# A minibinder against alkylmercury lyase

Target, alkylmercury lyase: MCSPEHASEIYAYAVAHPFSTAPTTCIVSCGERKWWDNCAWCSLGVMQLAGGTASLTTRLGAIGDEVSIAVKDEELVDKDYVIHFPIPMANAWDNVIFTCSVMLVFRNEAEVDAWCATRGFPRGDVRPINQIWTFAKEWYGRHADADWTKWSLRDAVEIFRRHNLTGPVWAIGGDAERF

Starting binder: MKDYKKLLKELVDDKSLNDRQTFKRFDEIAEDAMGDIVLYRTILKHAAKLYVSAKENGRNDKVGVLYAIVMF

All structures here were computed, and every effect on binding is a prediction from the modelled interface rather than a measurement.

## Binder helices 2 and 3

The K45L mutant was predicted to bind worse than the starting design, which served as the first reference. In binder helix 3, K45 had formed a salt bridge with target E9 and rested against target I10. Leucine cannot supply that charge, but the mutant could not be placed reliably on the target, so there were no new contacts from which to establish a cause.

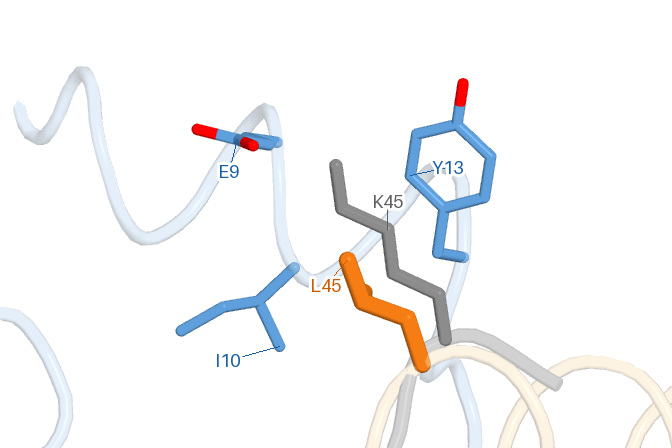
K45L near target E9, I10 and Y13, with the old side chain in gray, the new one in orange and target residues in blue. In every panel, a dashed line is a polar contact in that particular model; the description keeps to bonds found in a majority of the models.

F23K, in helix 2, raised the predicted affinity and became the reference. The phenylalanine had lain against target W93, K150 and F179. Lysine kept the W93 contact and hydrogen-bonded to the backbone of target R178 and F179, at the end of the chain. The site probably suits a side chain with a nonpolar stem to cover the tryptophan and a polar tip to reach the backbone. Elsewhere, binder I69 gained contact with target W93, while binder K55 lost some hydrogen bonds.

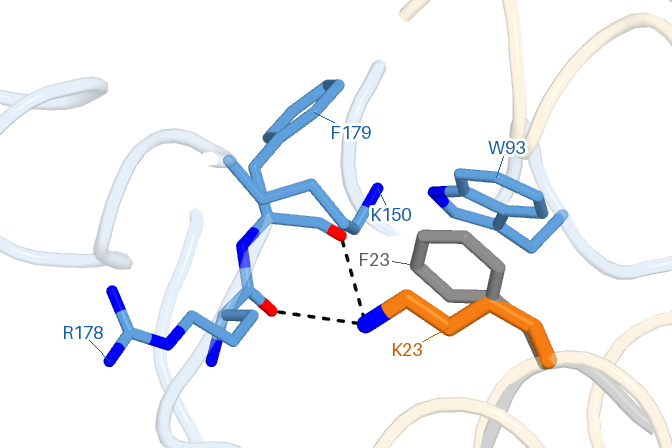
F23K with target W93, K150, R178 and F179.

For D27E/Y51E, predicted affinity was lower. Binder D27 had touched target R178, which the longer glutamate only grazed. In helix 3, Y51 had covered target A14 and F19 and hydrogen-bonded to the backbone of target H17. E51 kept none of this, and the binder settled in a different position. Replacing a ring with a carboxylate on a largely nonpolar patch was a plausible cause, although the two mutations were not separated.

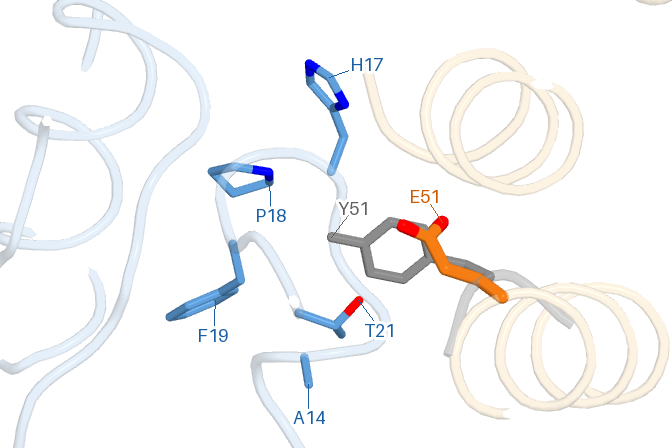
Y51E with target A14, H17, P18, F19 and T21.

## Binder helix 4

I69D was predicted to weaken binding. The isoleucine had leaned on target W93. Aspartate stayed there and added a salt bridge and a backbone hydrogen bond to target K150, but binder D19, R20 and Y40 lost their packing against target V96, W93 and K150, respectively. The new ion pair may not have repaid the cost of stripping water from a carboxylate beside a tryptophan.

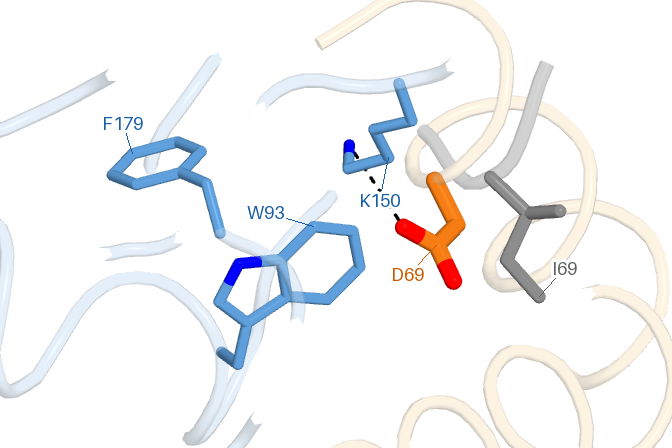
I69D with target W93, K150 and F179.

The M34A/V70S mutant also had lower predicted affinity than the reference. M34, in helix 2, had rested on target R178, which alanine scarcely reached. Binder V70 had only brushed target I10, A14 and H143, and serine made no lasting contact. Both mutations removed nonpolar bulk, but the contacts lost were modest and did not clearly explain the result.

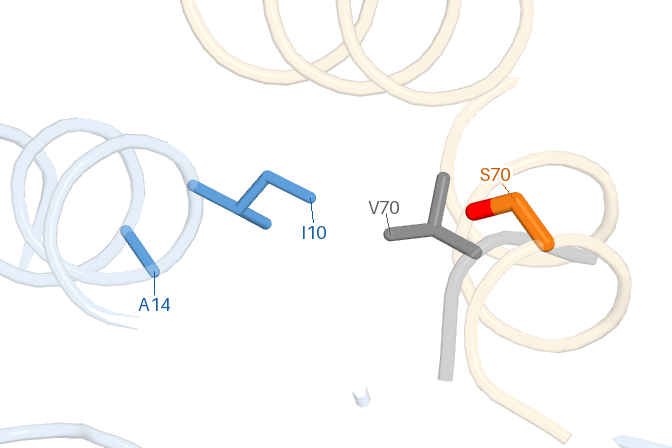
V70S with target I10 and A14.

## Along binder helix 3

I37P/K45L was predicted to bind better and was carried forward. Binder I37 had touched target D147, while proline reached both D147 and T149 in the same loop. Proline is often comfortable at the start of a helix, and may have helped seat this end of helix 3. Nearby, binder M34 gained a backbone hydrogen bond to target T149 and contact with target K150.

L45 gave up the salt bridge to target E9 and only skimmed target I10, so that ion pair was dispensable here. K45L alone had been unfavorable in the starting design, which suggests that its effect depended on P37, K23 or both.

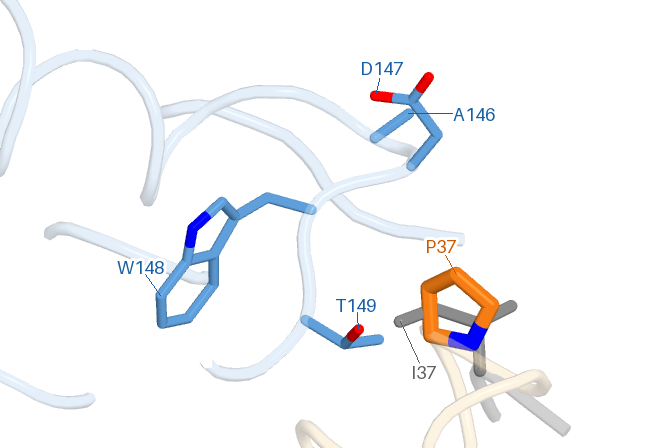
I37P with target A146, D147, W148 and T149.

With K55V/A68G, predicted affinity rose, and this mutant became the reference. Binder K55 had lain against target F19 and hydrogen-bonded to the backbone of target H17 and F19, a loop that valine only brushed. In helix 4, glycine gave up most of A68's contact with target W93 and V96.

The gains lay elsewhere: binder D19 met target N95, binder A48 met target I10, and binder E31 formed a salt bridge with target R178. Smaller side chains may have let the helices settle better, but neither mutation could be credited alone.

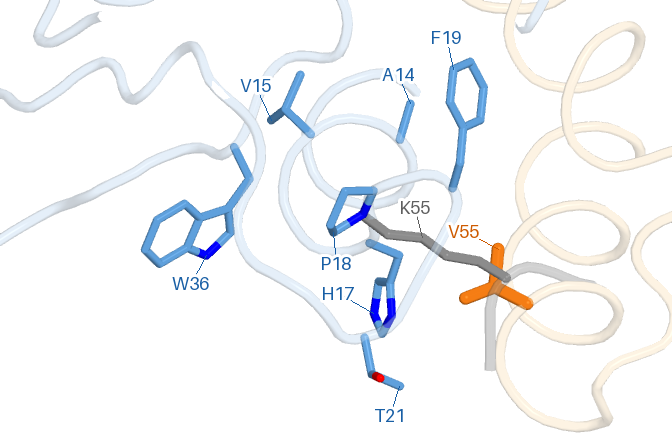
K55V with target A14, V15, H17, P18, F19, T21 and W36.

R41M/V55D was predicted to bind far worse, and no dependable model of the complex emerged. Binder R41 had bridged two parts of the target, lying against I10 and hydrogen-bonding to the backbone of A146. Methionine can mimic arginine's stem but not its hydrogen-bond donors. Aspartate at 55 would have put a negative charge near target P18 and F19, where valine had made light contact. Either change could have been responsible.

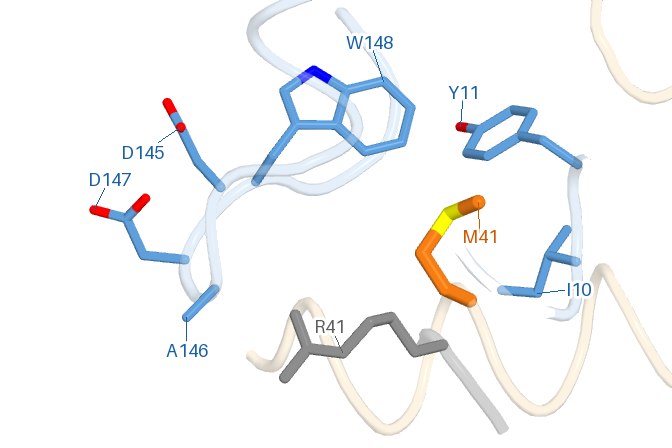
R41M, with the mutant laid onto the earlier design's pose, beside target I10, Y11 and D145 to W148.

M34K/V52A left predicted affinity about the same, so the reference stood. Binder M34 had contacted target T149, K150 and R178, and lysine exchanged these for a salt bridge with target E177. Alanine at 52 kept the valine's contact with target Y13 but lost H17, which binder V55 picked up. The losses and gains may simply have balanced.

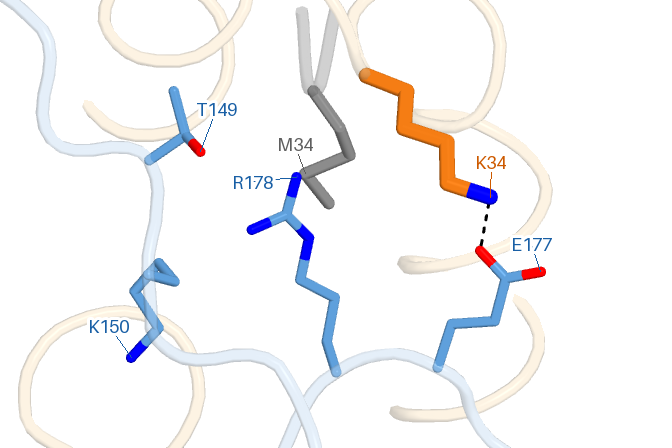
M34K with target T149, K150, E177 and R178.

## The faces toward target W93 and F19

Predicted affinity fell sharply for R20N/L44P. In helix 2, R20 had lain along target W93, hydrogen-bonded to the backbone of target A90 and formed a salt bridge with target D94. Asparagine still reached W93 and hydrogen-bonded to D94, but lost the charge pairing and the link to A90. Binder P44 lost the leucine's contact with target I10. Unlike P37, this proline sat well inside helix 3, where it would be expected to disrupt the backbone hydrogen bonding.

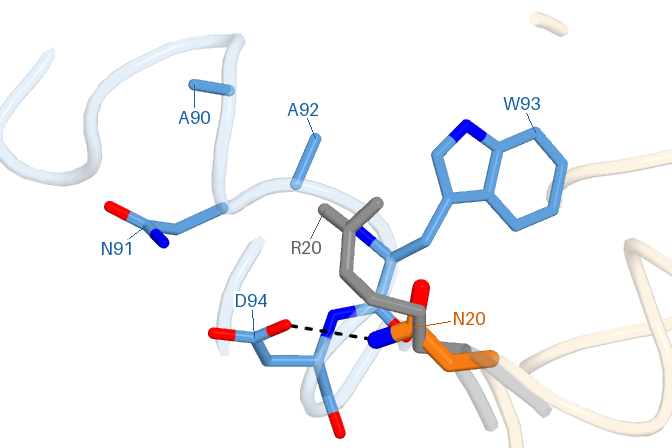
R20N with target A90, N91, A92, W93 and D94.

K23Q/Y40A was predicted to bind much worse than the reference. Glutamine stayed against target W93 but lacked the lysine's hydrogen bonds to the backbone of target R178 and F179, consistent with a need for reach or positive charge there. Binder Y40 had spread across target W148, T149 and K150, whereas alanine just grazed T149. Both changes thinned the contacts with the target's C-terminal region, and their shares of the loss were unresolved.

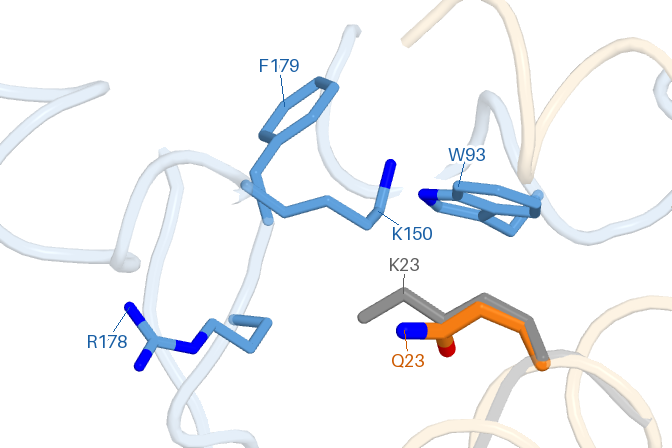
K23Q with target W93, K150, R178 and F179.

For M34K/Y67I, the prediction was a large drop in affinity. Binder K34 this time only skimmed target R178. In helix 4, Y67 had fitted among target A14, F19, N38, C42 and C100, with a hydrogen bond to the N38 backbone. Isoleucine, shorter and without a hydroxyl, retained only F19. Because M34K had been tolerated alongside V52A, the loss of the tyrosine was the likelier cause.

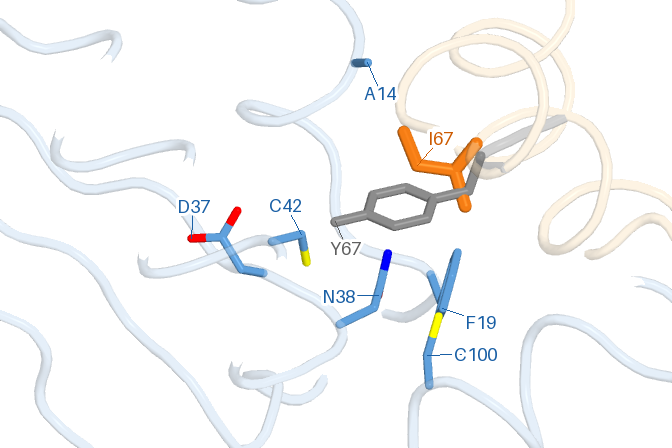
Y67I with target A14, F19, D37, N38, C42 and C100.

## The binder loop and the patch around target T149

N60H made no appreciable difference to predicted binding and was not kept. The asparagine, in the loop before helix 4, had no persistent contact with the target, and histidine only brushed target F19 and I97. The position seemed too peripheral for the added ring to matter.

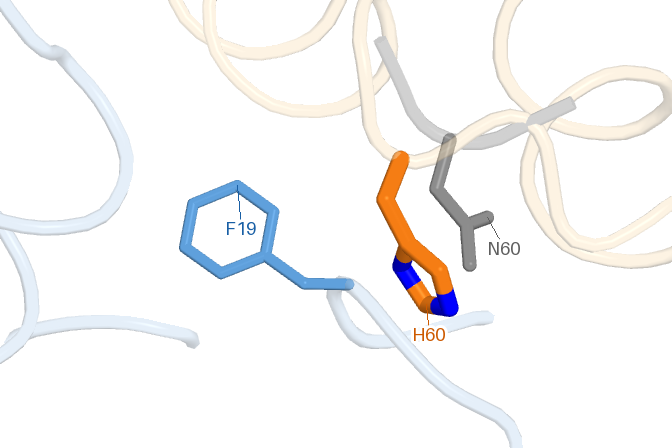
N60H beside target F19.

The M34Q/L45N mutant was predicted to bind about as well as the reference, which stayed in place. Glutamine preserved the backbone hydrogen bond to target T149 and the contact with target R178, and added a hydrogen bond to T149 while losing target K150. Binder L45 had by now settled against target E9, I10 and Y13, and asparagine kept only a faint touch on the first two. Either that packing contributed little or Q34 made up for it.

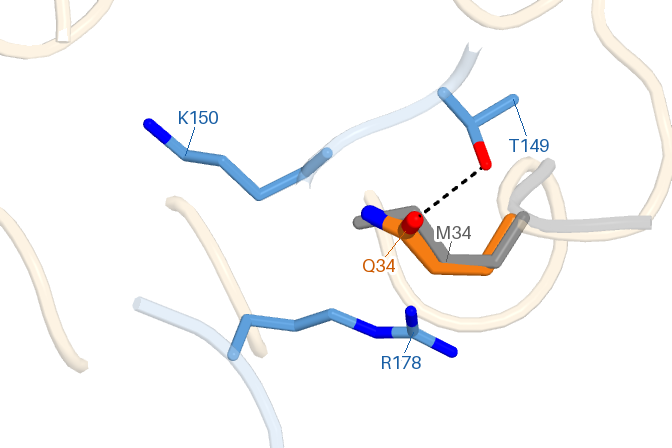
M34Q with target T149, K150 and R178.

Y40L/N60E had higher predicted affinity and took over as the reference. Leucine kept the tyrosine's contacts with target T149 and K150 but released W148, whose backbone now accepted a hydrogen bond from binder R41. Binder I69 also gained a backbone hydrogen bond to target K150. E60, replacing an asparagine with no lasting contact, only grazed target I97. A compact hydrophobic residue at 40 may have given R41 better access to the loop, though a contribution from E60 could not be excluded.

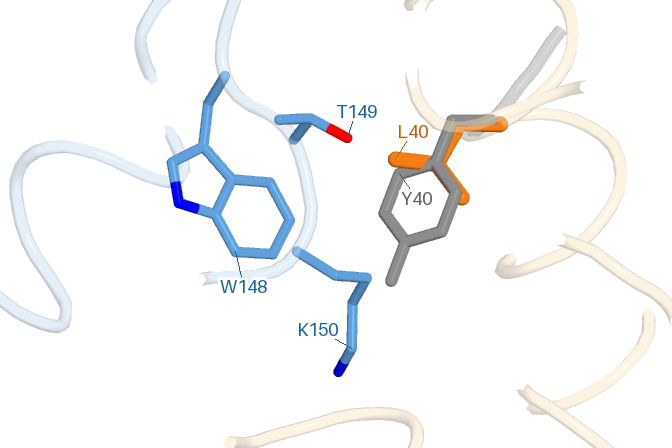
Y40L with target W148, T149 and K150.

## The face toward the target's N-terminal helix

L45V/E56Q was predicted to bind far worse. Binder L45 had covered target E9, I10 and Y13, and E56 had lightly touched target H17. Neither replacement held a contact. The binder moved, with Y51 and V52 losing their links to target H17. Since asparagine had been tolerated at 45, lost packing alone was an unconvincing explanation. Valine's branching close to the backbone may have strained the helix, or the charge at 56 may have mattered.

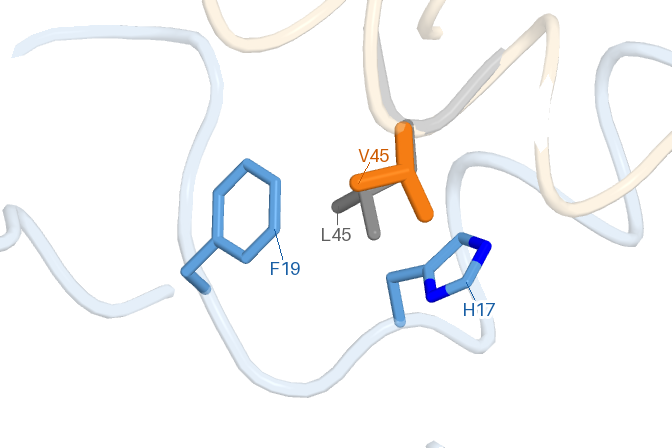
L45V, with the old binder laid onto the new pose, near target H17 and F19.

L44V/M71H lowered predicted affinity greatly and left the binder's placement uncertain. Binder L44 had spanned target I10 and K150, a gap that the shorter valine might not fill. In helix 4, M71 had nestled against target Y11, A14 and V15, a nonpolar surface that probably suits a flexible methionine better than a rigid, polar histidine. Without a trustworthy complex, neither explanation could be checked.

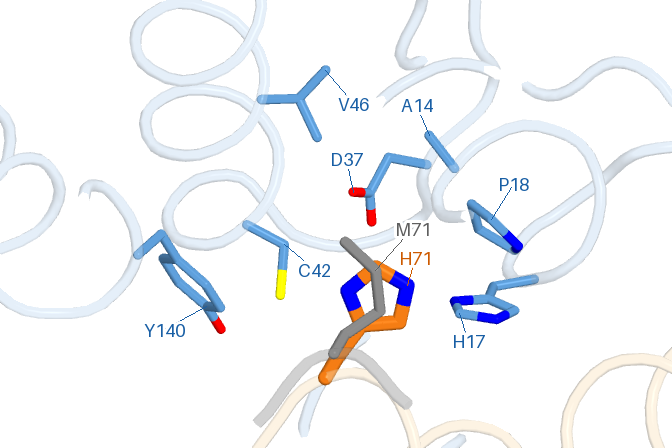
M71H with target A14, H17, P18, D37, C42, V46 and Y140.

## The interface as a whole

The best design carried F23K/I37P/Y40L/K45L/K55V/N60E/A68G. Its interface was modelled with confidence, and it was predicted to bind far better than the starting design.

Final binder: MKDYKKLLKELVDDKSLNDRQTKKRFDEIAEDAMGDPVLLRTILLHAAKLYVSAVENGREDKVGVLYGIVMF

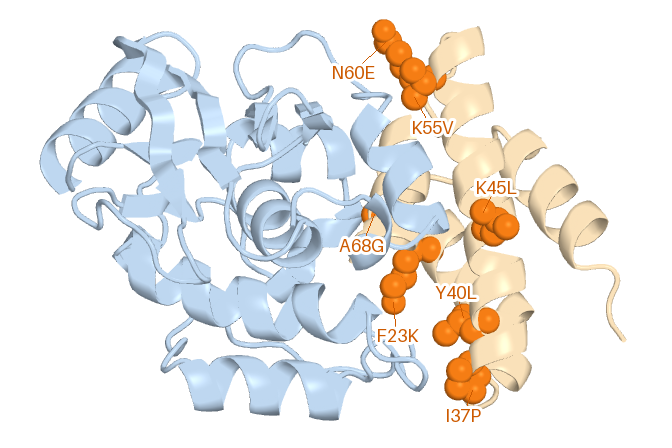
The final complex, with the target in pale blue, the binder in pale orange and side chains that differ from the start as orange spheres.

The predictions favored long, positively charged side chains that combine packing with hydrogen bonds to the target's backbone. Binder K23, lying on target W93 and reaching R178 and F179, was the one gain isolated by a single mutation. Binder R20, by target W93 and D94, and R41, between target I10 and the loop around W148, followed the same pattern.

They also favored nonpolar coverage of the target's N-terminal helix and its neighbors: leucine at binder 44 against target I10, methionine at 71 against target Y11, A14 and V15, and tyrosines at 51 and 67 for both ring packing and hydrogen bonds near target F19. Proline at 37 and leucine at 40 suited the target's D147 to K150 loop, and small residues at 55 and 68 were favored together. Most of this evidence came from paired mutations, so it was less certain for any one position. Binder positions 34 and 60 accepted several side chains.

The predictions argued against aspartate at 69, even with a salt bridge on offer. More tentatively, they disfavored acidic residues at 51 and 55, proline in the middle of helix 3, valine at 44 or 45, histidine at 71, and shortening the side chains that reach the target's backbone.